Side-chain changes in a minibinder against an Enterobacter restriction endonuclease

The target was a restriction endonuclease from Enterobacter.

Target sequence: MSISSTENNVMEESLQSKADEVESSIRDIYSLASVQRDKVKGEILECLVQLHPDQFEEFCRIFLTKYGFLEMELTSRGRDGGIDVKGALKVCLSYMRVAVQCKKYSPSNKVGRRAISEFRGNITGEFEQGIFITTSSFTKEAAELSFKPSCVPIILIDGQQLSDFMIEKRIGVERELVELYNFEQDLLWV

Starting binder sequence: SREEAFEELLEKARNGEFTIDHLIELAEIMRDDPEAYRRYKRVRDEMGREWLEEQEREERRGR

The predicted pose of the binder on its target:
């Protein structure tokens, strides 16, 4: 006669119910961590928007230095020429010269194509790479202009990307770790 | 592999999915490899020619 399938089903259902509870609690923790991360991004951007423009430019210099750019320096041209920071990346036996413009805008004030075009004009002939950083966002037209391959390429970094990069590189943030445990019955016998 | 990573970076540069992380990785590869640097420059030049040809085709269609 077969083993009681009712007893096996109850035991199997009980074990599955406990596994489902553990999985659910882990998903809840990850969901809350995601919410907390979004709040940190908001705090970052709120702080950056409140900086004086000169402070924002200095932060961008620091940020890019931590990202691996060399010799990042503030420029006097930020007021006159639309370049706030300059630096380099080492390439072969030479350097790729990098120019940076920083625009600290409220979220509703998007960077348009005119700003990108003016920046490109200021860097052509002197720099091999441009970077445009804002606390707000770029219009579609501005983003399309950055993809003009016959010209000096310009990497665009909007506020959302900037806050994501800061968290990922732990710039301006501290990481805290939380231990999660899973029961593995097979480990009882090792 | 390094060559596979380089080719993927060149492809991202062609299709406009190029980020700051990609630029850093590309620069590290090109730092010690003059041929990689020459290939990157050729890709940039080729993209420029292709872009101009596409603009000319669009202008002809618009007539």
């Amino acid at each position: 006669m077969s083993i009681s399938s009712t007893e096996n089903n109850v035991m199997e259902e009980s074990l599955q119910s406990k596994a489902d509870e553990v999985e659910s609690s882990i998903r809840d923790i990850y969901s809350l961590a995601s919410v907390q991360r979004d709040k940190v991004k908001g705090e970052i951007l709120e702080c950056l928007v409140q900086l004086h423009p000169d402070q924002f430019e200095e932060f961008c210099r620091i940020f890019l230095t931590k990202y691996g750019f060399l010799e990042m320096e503030l420029t006097s041209r930020g007021r006159d020429g639309g370049i706030d920071v300059k630096g380099a990346l080492k390439v072969c036996l030479s350097y790729m010269r990098v120019a940076v413009q920083c625009k600290k805008y409220s979220p509703s004030n998007k960077v348009g194509r005119r700003a990108i075009s003016e920046f490109r004009g200021n860097i052509t002939g002197e720099f091999e790479q441009g970077i445009f950083i804002t606390t707000s966002s770029f219009t579609k037209e501005a983003a399309e202009l950055s993809f003009k391959p016959s010209c000096v390429p310009i990497i665009l970094i909007d506020g959302q990307q900037l806050s994501d990069f800061m968290i990922e590189k732990r710039i301006g943030v501290e990481r805290e770790l939380v231990e999660l445990y899973n029961f593995e019955q097979d480990l009882l016998w090792v | 592999s390094r060559e596979e990573a380089f080719e993927e970076l060149l492809e991202k540069a062609r299709n406009g999915e190029f980020t700051i992380d990609h630029l850093i990785e590309l620069a590290e590869i090109m730092r010690d490899d003059p041929e990689a640097y020459r290939r990157y420059k050729r890709v940039r030049d080729e993209m420029g020619r292709e872009w101009l040809e596409e603009q000319e085709r669009e202008e002809r269609r618009g007539r």

Binding was never measured, and every structure and effect described here is a computed prediction.

The first design carried L23W, and computed binding fell sharply. L23, in the binder's second helix, had nestled among the target's F69, L89, Q129 and I155. With tryptophan there, the binder could not be placed reliably, suggesting that this largely hydrophobic site suited leucine but had no room for a double ring.

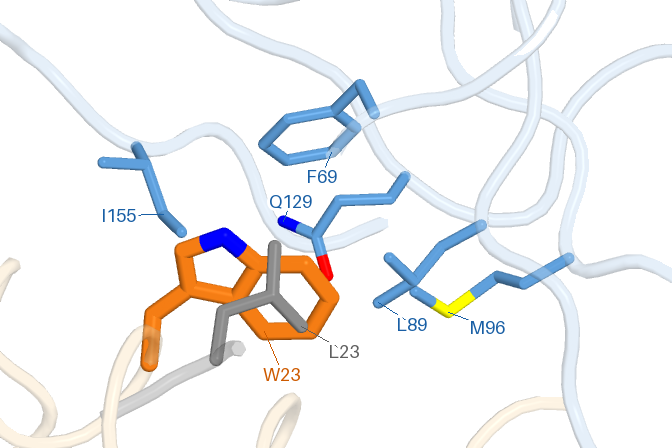
L23W is shown near target F69, L89, M96, Q129 and I155, with the old side chain gray, the new one orange and target residues blue. Throughout, dashed lines are the polar contacts of just the one model drawn; some don't hold up in repeat predictions, and the text doesn't count them.

R31Q/D33M, also made in the starting binder, was predicted to destabilize the complex. R31, in the second helix, had rested against target K90 and shared a backbone hydrogen bond with C92, while the loop residue D33 had no consistent partner. The variant's position on the target was uncertain, and neither change could be blamed individually.

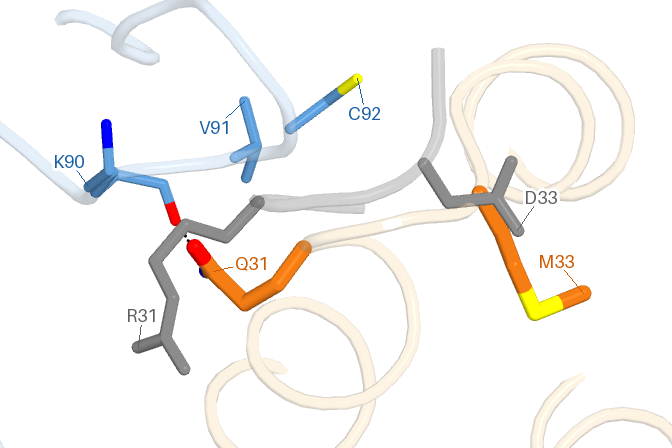
R31Q/D33M is shown with target K90, V91 and C92.

With R31V alone, computed binding again went down. Valine still met target K90, but the backbone hydrogen bond to C92 disappeared, and new contacts elsewhere with I155, M96 and E128 did not compensate. Valine branches close to the backbone and suits helices less well than arginine, which may have disturbed the local fit.

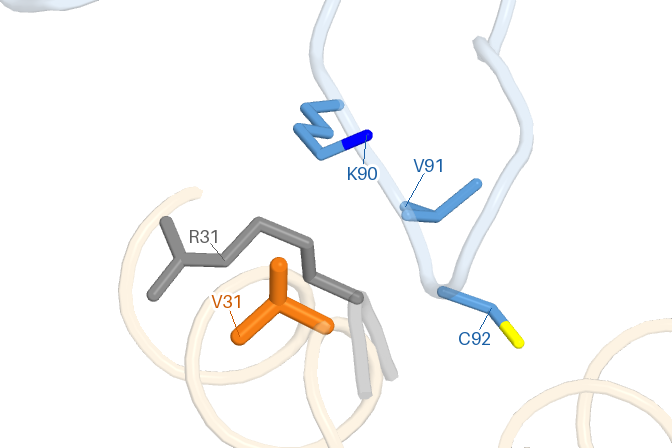
R31V is shown beside target K90, V91 and C92.

F18Q was predicted to stabilize the complex. The phenylalanine, in a binder loop, had only grazed target I155. Glutamine lightly touched both I155 and Q129, and binder I24 gained contact with G68. Such faint contacts did not clearly explain the gain, though a polar amide may have suited this spot better than a poorly buried ring. This became the working design.

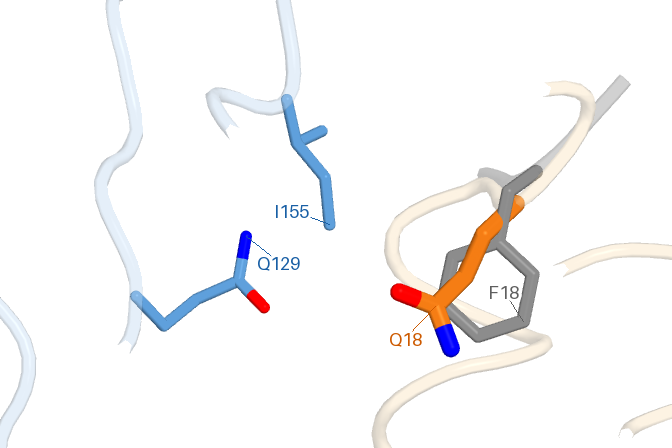
F18Q is shown with target Q129 and I155.

Adding A27M lowered computed binding substantially. A27, one helical turn beyond L23, had lain against target L89, and the methionine variant had no well-defined bound arrangement. An alanine in contact with the target can mark a place where the surfaces approach closely, so the longer side chain probably did not fit.

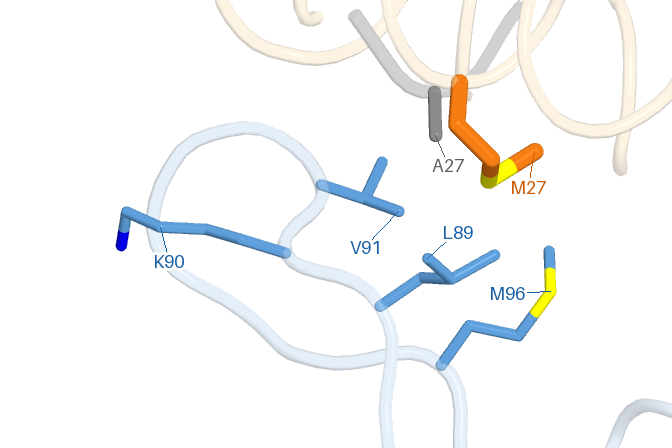
A27M is shown among target L89, K90, V91 and M96.

I20Y/L23E was predicted to destabilize the complex severely. In the second helix, I20 had contacted target Y67, F69, I157 and F165, while L23 had contacted F69, L89, M96, Q129 and I155. No dependable docked structure emerged. Tyrosine may have crowded its aromatic neighbors, and burying a glutamate among nonpolar groups is usually costly, but the two effects were not separated.

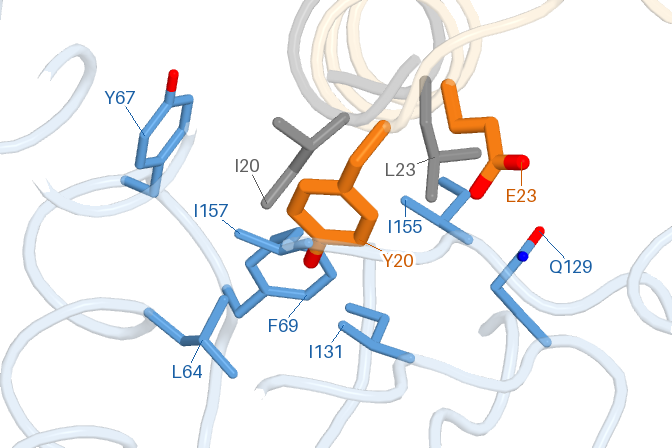
I20Y/L23E is overlaid on the earlier design's pose, with target L64, Y67, F69, Q129, I131, I155 and I157.

Computed binding went down with D21E. The second-helix aspartate had touched target Y67 and hydrogen-bonded to it, despite lying near the negatively charged E168. Glutamate stayed against Y67 and near E168, losing the hydrogen bond but forming a salt bridge with K169. A new charge pair was thus no guarantee of improvement.

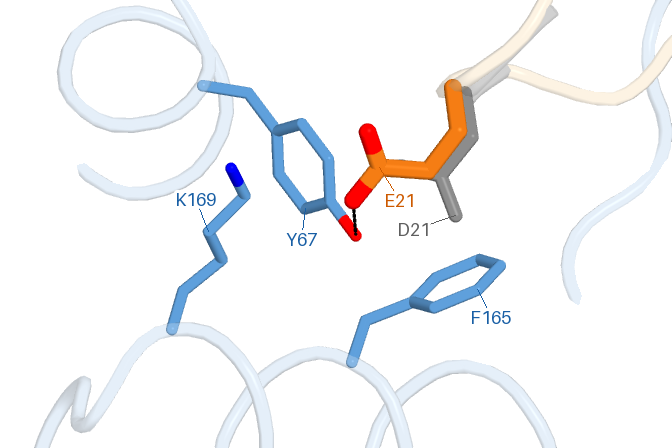
D21E is shown with target Y67, F165 and K169.

M30V brought a large drop in computed binding. M30, late in the second helix, had leaned on target V91 and made a backbone hydrogen bond with C92. Valine only brushed these residues, and the hydrogen bond was lost. Binder I24, R31 and P34 also lost their contacts with G68, K90 and C92, respectively. Methionine's reach apparently helped seat this whole stretch of the binder.

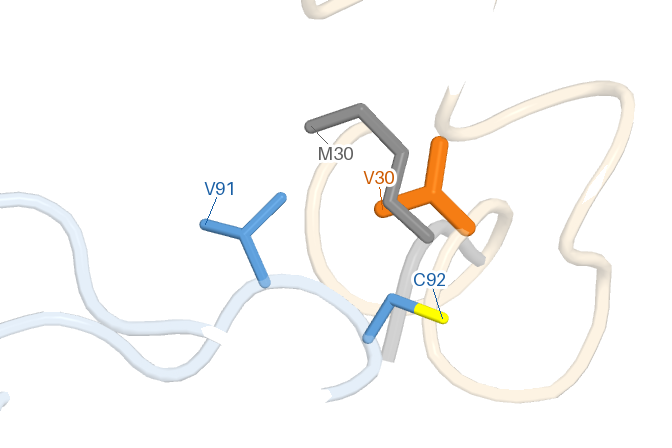
M30V is shown beside target V91 and C92.

Computed binding went up with A13R. The alanine, in the first helix, had scarcely reached target F147. Arginine hydrogen-bonded to the backbone of E128 and to Q129, and lay against P153. Binder Q18 now also hydrogen-bonded to Q129, and Y37 met S94. Binder R44 traded its contacts with C151 and P153 for a salt bridge to E128, while I24 left G68. The long side chain and its hydrogen-bond donors seemed to organize a polar network. The working design now carried A13R/F18Q.

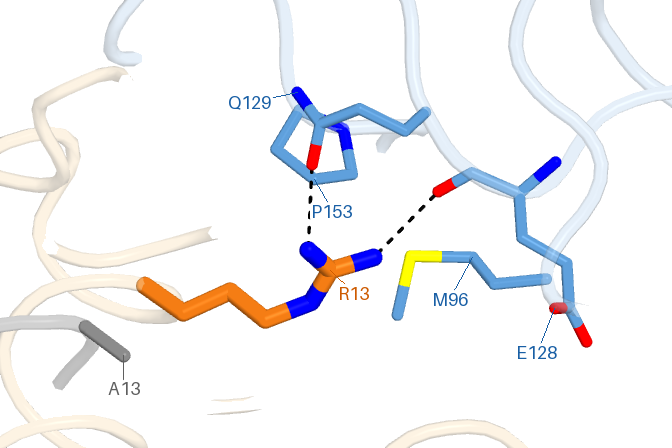
A13R is shown with target M96, E128, Q129 and P153.

R13M/M47F sent computed binding steeply down. Methionine at 13 made only a glancing contact with target F147, and the arginine's interactions vanished, along with the Q18 hydrogen bond and R44 salt bridge. In the third helix, position 47 shifted from target S150 to F147 and P149. Loss of the polar network was a plausible cause, since methionine cannot donate side-chain hydrogen bonds, although M47F may have contributed.

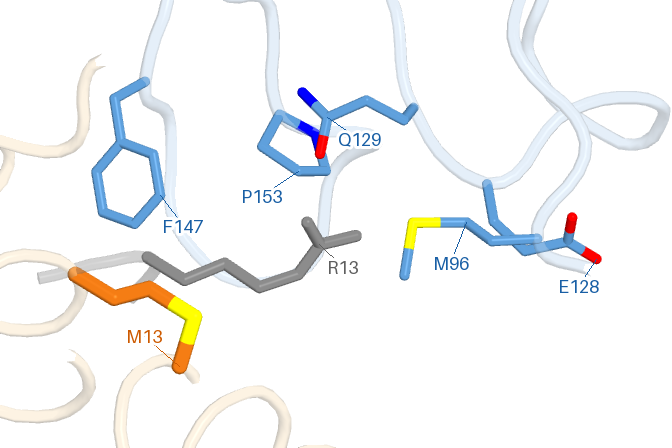
The R13M change is shown with target M96, E128, Q129, F147 and P153.

R31H was predicted to destabilize the complex. Like valine earlier, histidine kept the contact with target K90 but lacked the backbone hydrogen bond to C92. Both replacements are shorter than arginine and less favorable in a helix, so its length or its backbone preference may have mattered.

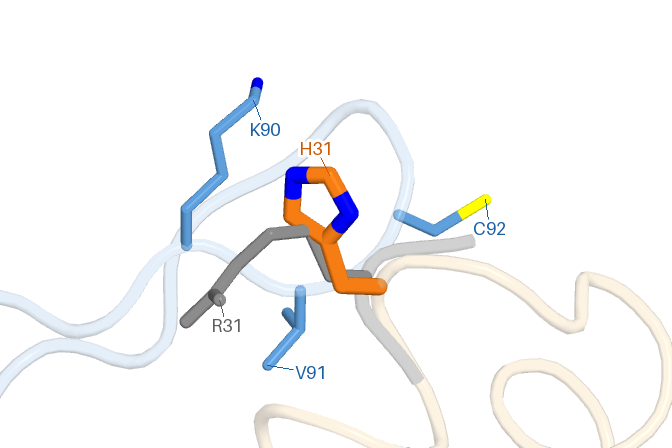
R31H is shown beside target K90, V91 and C92.

R44M left computed binding essentially unchanged. The third-helix arginine had formed a salt bridge with target E128, whereas methionine found no lasting partner. Binder Y37 and Y40 also lost contact with S94 and M96. The salt bridge appeared dispensable, perhaps because pairing charges at a surface barely repays the cost of displacing water. The working design kept R44.

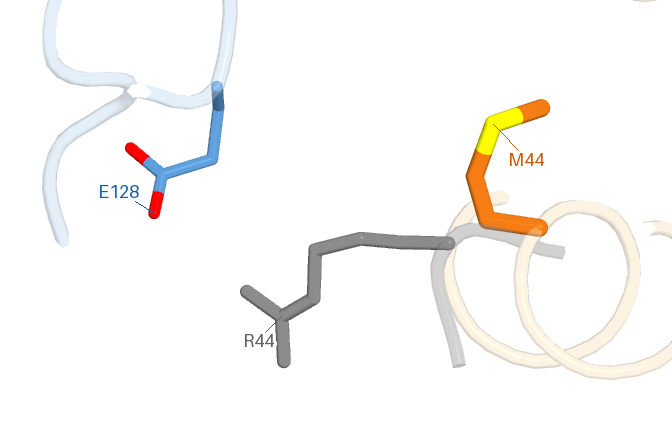
R44M is shown with target E128.

Next came P34I, which reduced computed binding. At the start of the third helix, both proline and isoleucine touched target C92. Farther away, binder R13 lost its hydrogen bond to E128 and its contact with P153, and Y37 left S94, while contacts appeared with G68, F147 and K148. Proline's rigidity may have helped set the angle of the helix and hence the fit at distant sites.

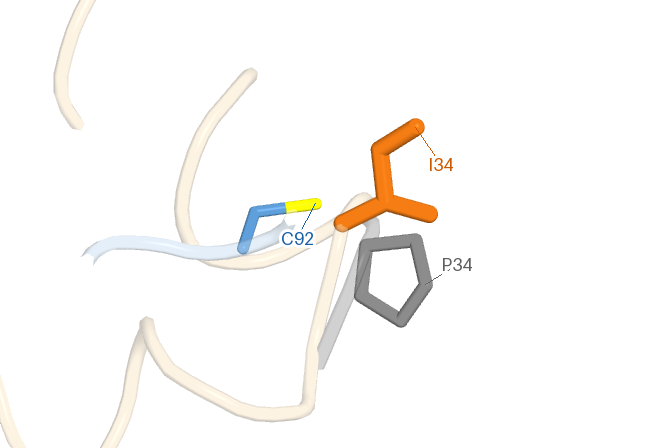
P34I is shown against target C92.

D21E was tried again, now with R13 present, and computed binding went down. This time glutamate preserved both the contact and the hydrogen bond with target Y67, but lay close to E168, as the working design's aspartate did not. A lost hydrogen bond therefore could not explain both D21E results. The longer, more flexible acid may simply have fitted less well beside another negative charge.

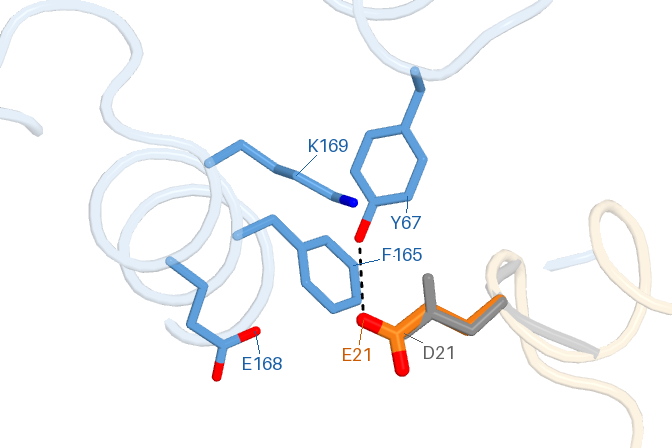
D21E is shown with target Y67, F165, E168 and K169.

The pair G48E/E59R raised computed binding. Both positions lay in the third helix, and neither had consistently touched the target. E48 now reached target C151, while R59 remained out of contact. The added contact may have helped, as may replacing a flexible glycine within a helix, but neither change was tested alone. Both joined the working design.

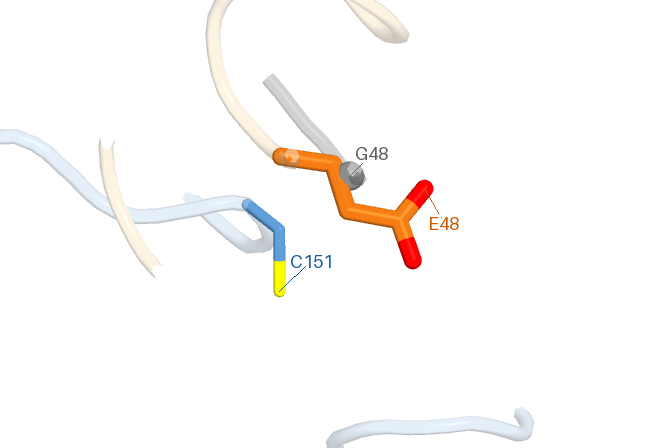
The G48E change is shown beside target C151.

W51T was predicted to destabilize the complex. The third-helix tryptophan had spread across target R120 and S150, whereas threonine only skimmed S150, and binder E48 lost its contact with C151. The broad ring probably covered a surface that a small polar side chain could not span.

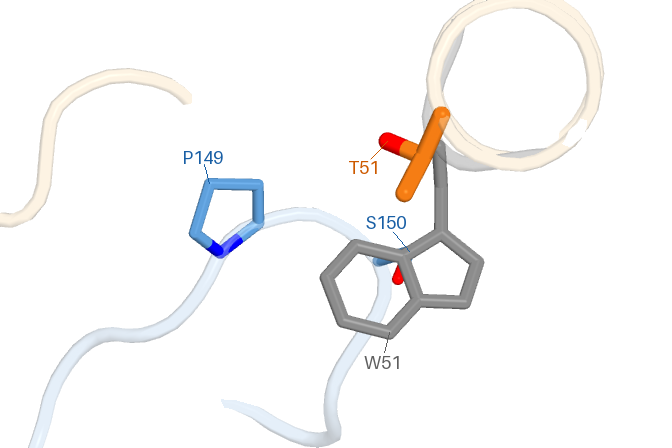
W51T is shown with target P149 and S150, with the old binder overlaid on the new pose.

The best design overall carried A13R/F18Q/G48E/E59R. Its computed binding was far above that of the starting binder, and its interface was predicted with confidence.

Final binder sequence: SREEAFEELLEKRRNGEQTIDHLIELAEIMRDDPEAYRRYKRVRDEMEREWLEEQERERRRGR

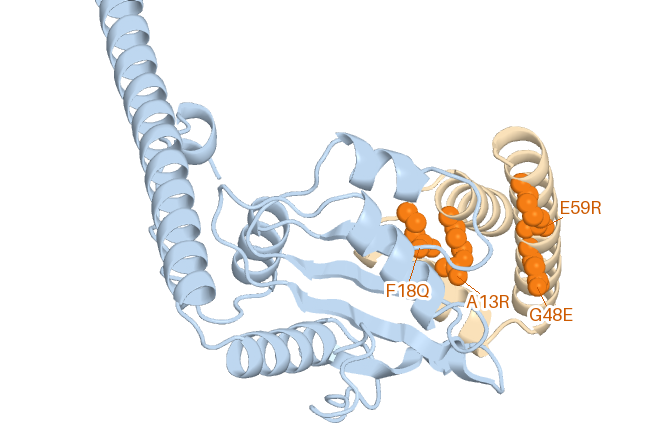
The final complex is shown with the target pale blue, the binder pale orange and the side chains that differ from the start as orange spheres.

For this target, the predictions favored a closely fitted hydrophobic face on the binder's second helix. I20, L23 and I24 covered the patch formed by target Y67, F69, L89, M96, I155 and F165. The small A27 sat against L89, and the long M30 reached V91 and hydrogen-bonded through its backbone to C92. Beside this face, aspartate was preferred at 21, arginine at 31 and proline at 34. The arginine's backbone bond to C92 was absent from the final model, so its advantage remained only partly explained.

Around that core, the predictions favored hydrogen-bonding side chains at 13 and 18, arginine and glutamine, directed toward target E128 and Q129. On the third helix they favored a broad ring at 51 and the E48/R59 pair, while the salt bridge from R44 was optional. They argued most strongly against extra bulk at 23 or 27, a short branched residue at 30, and the combinations I20Y/L23E and R13M/M47F.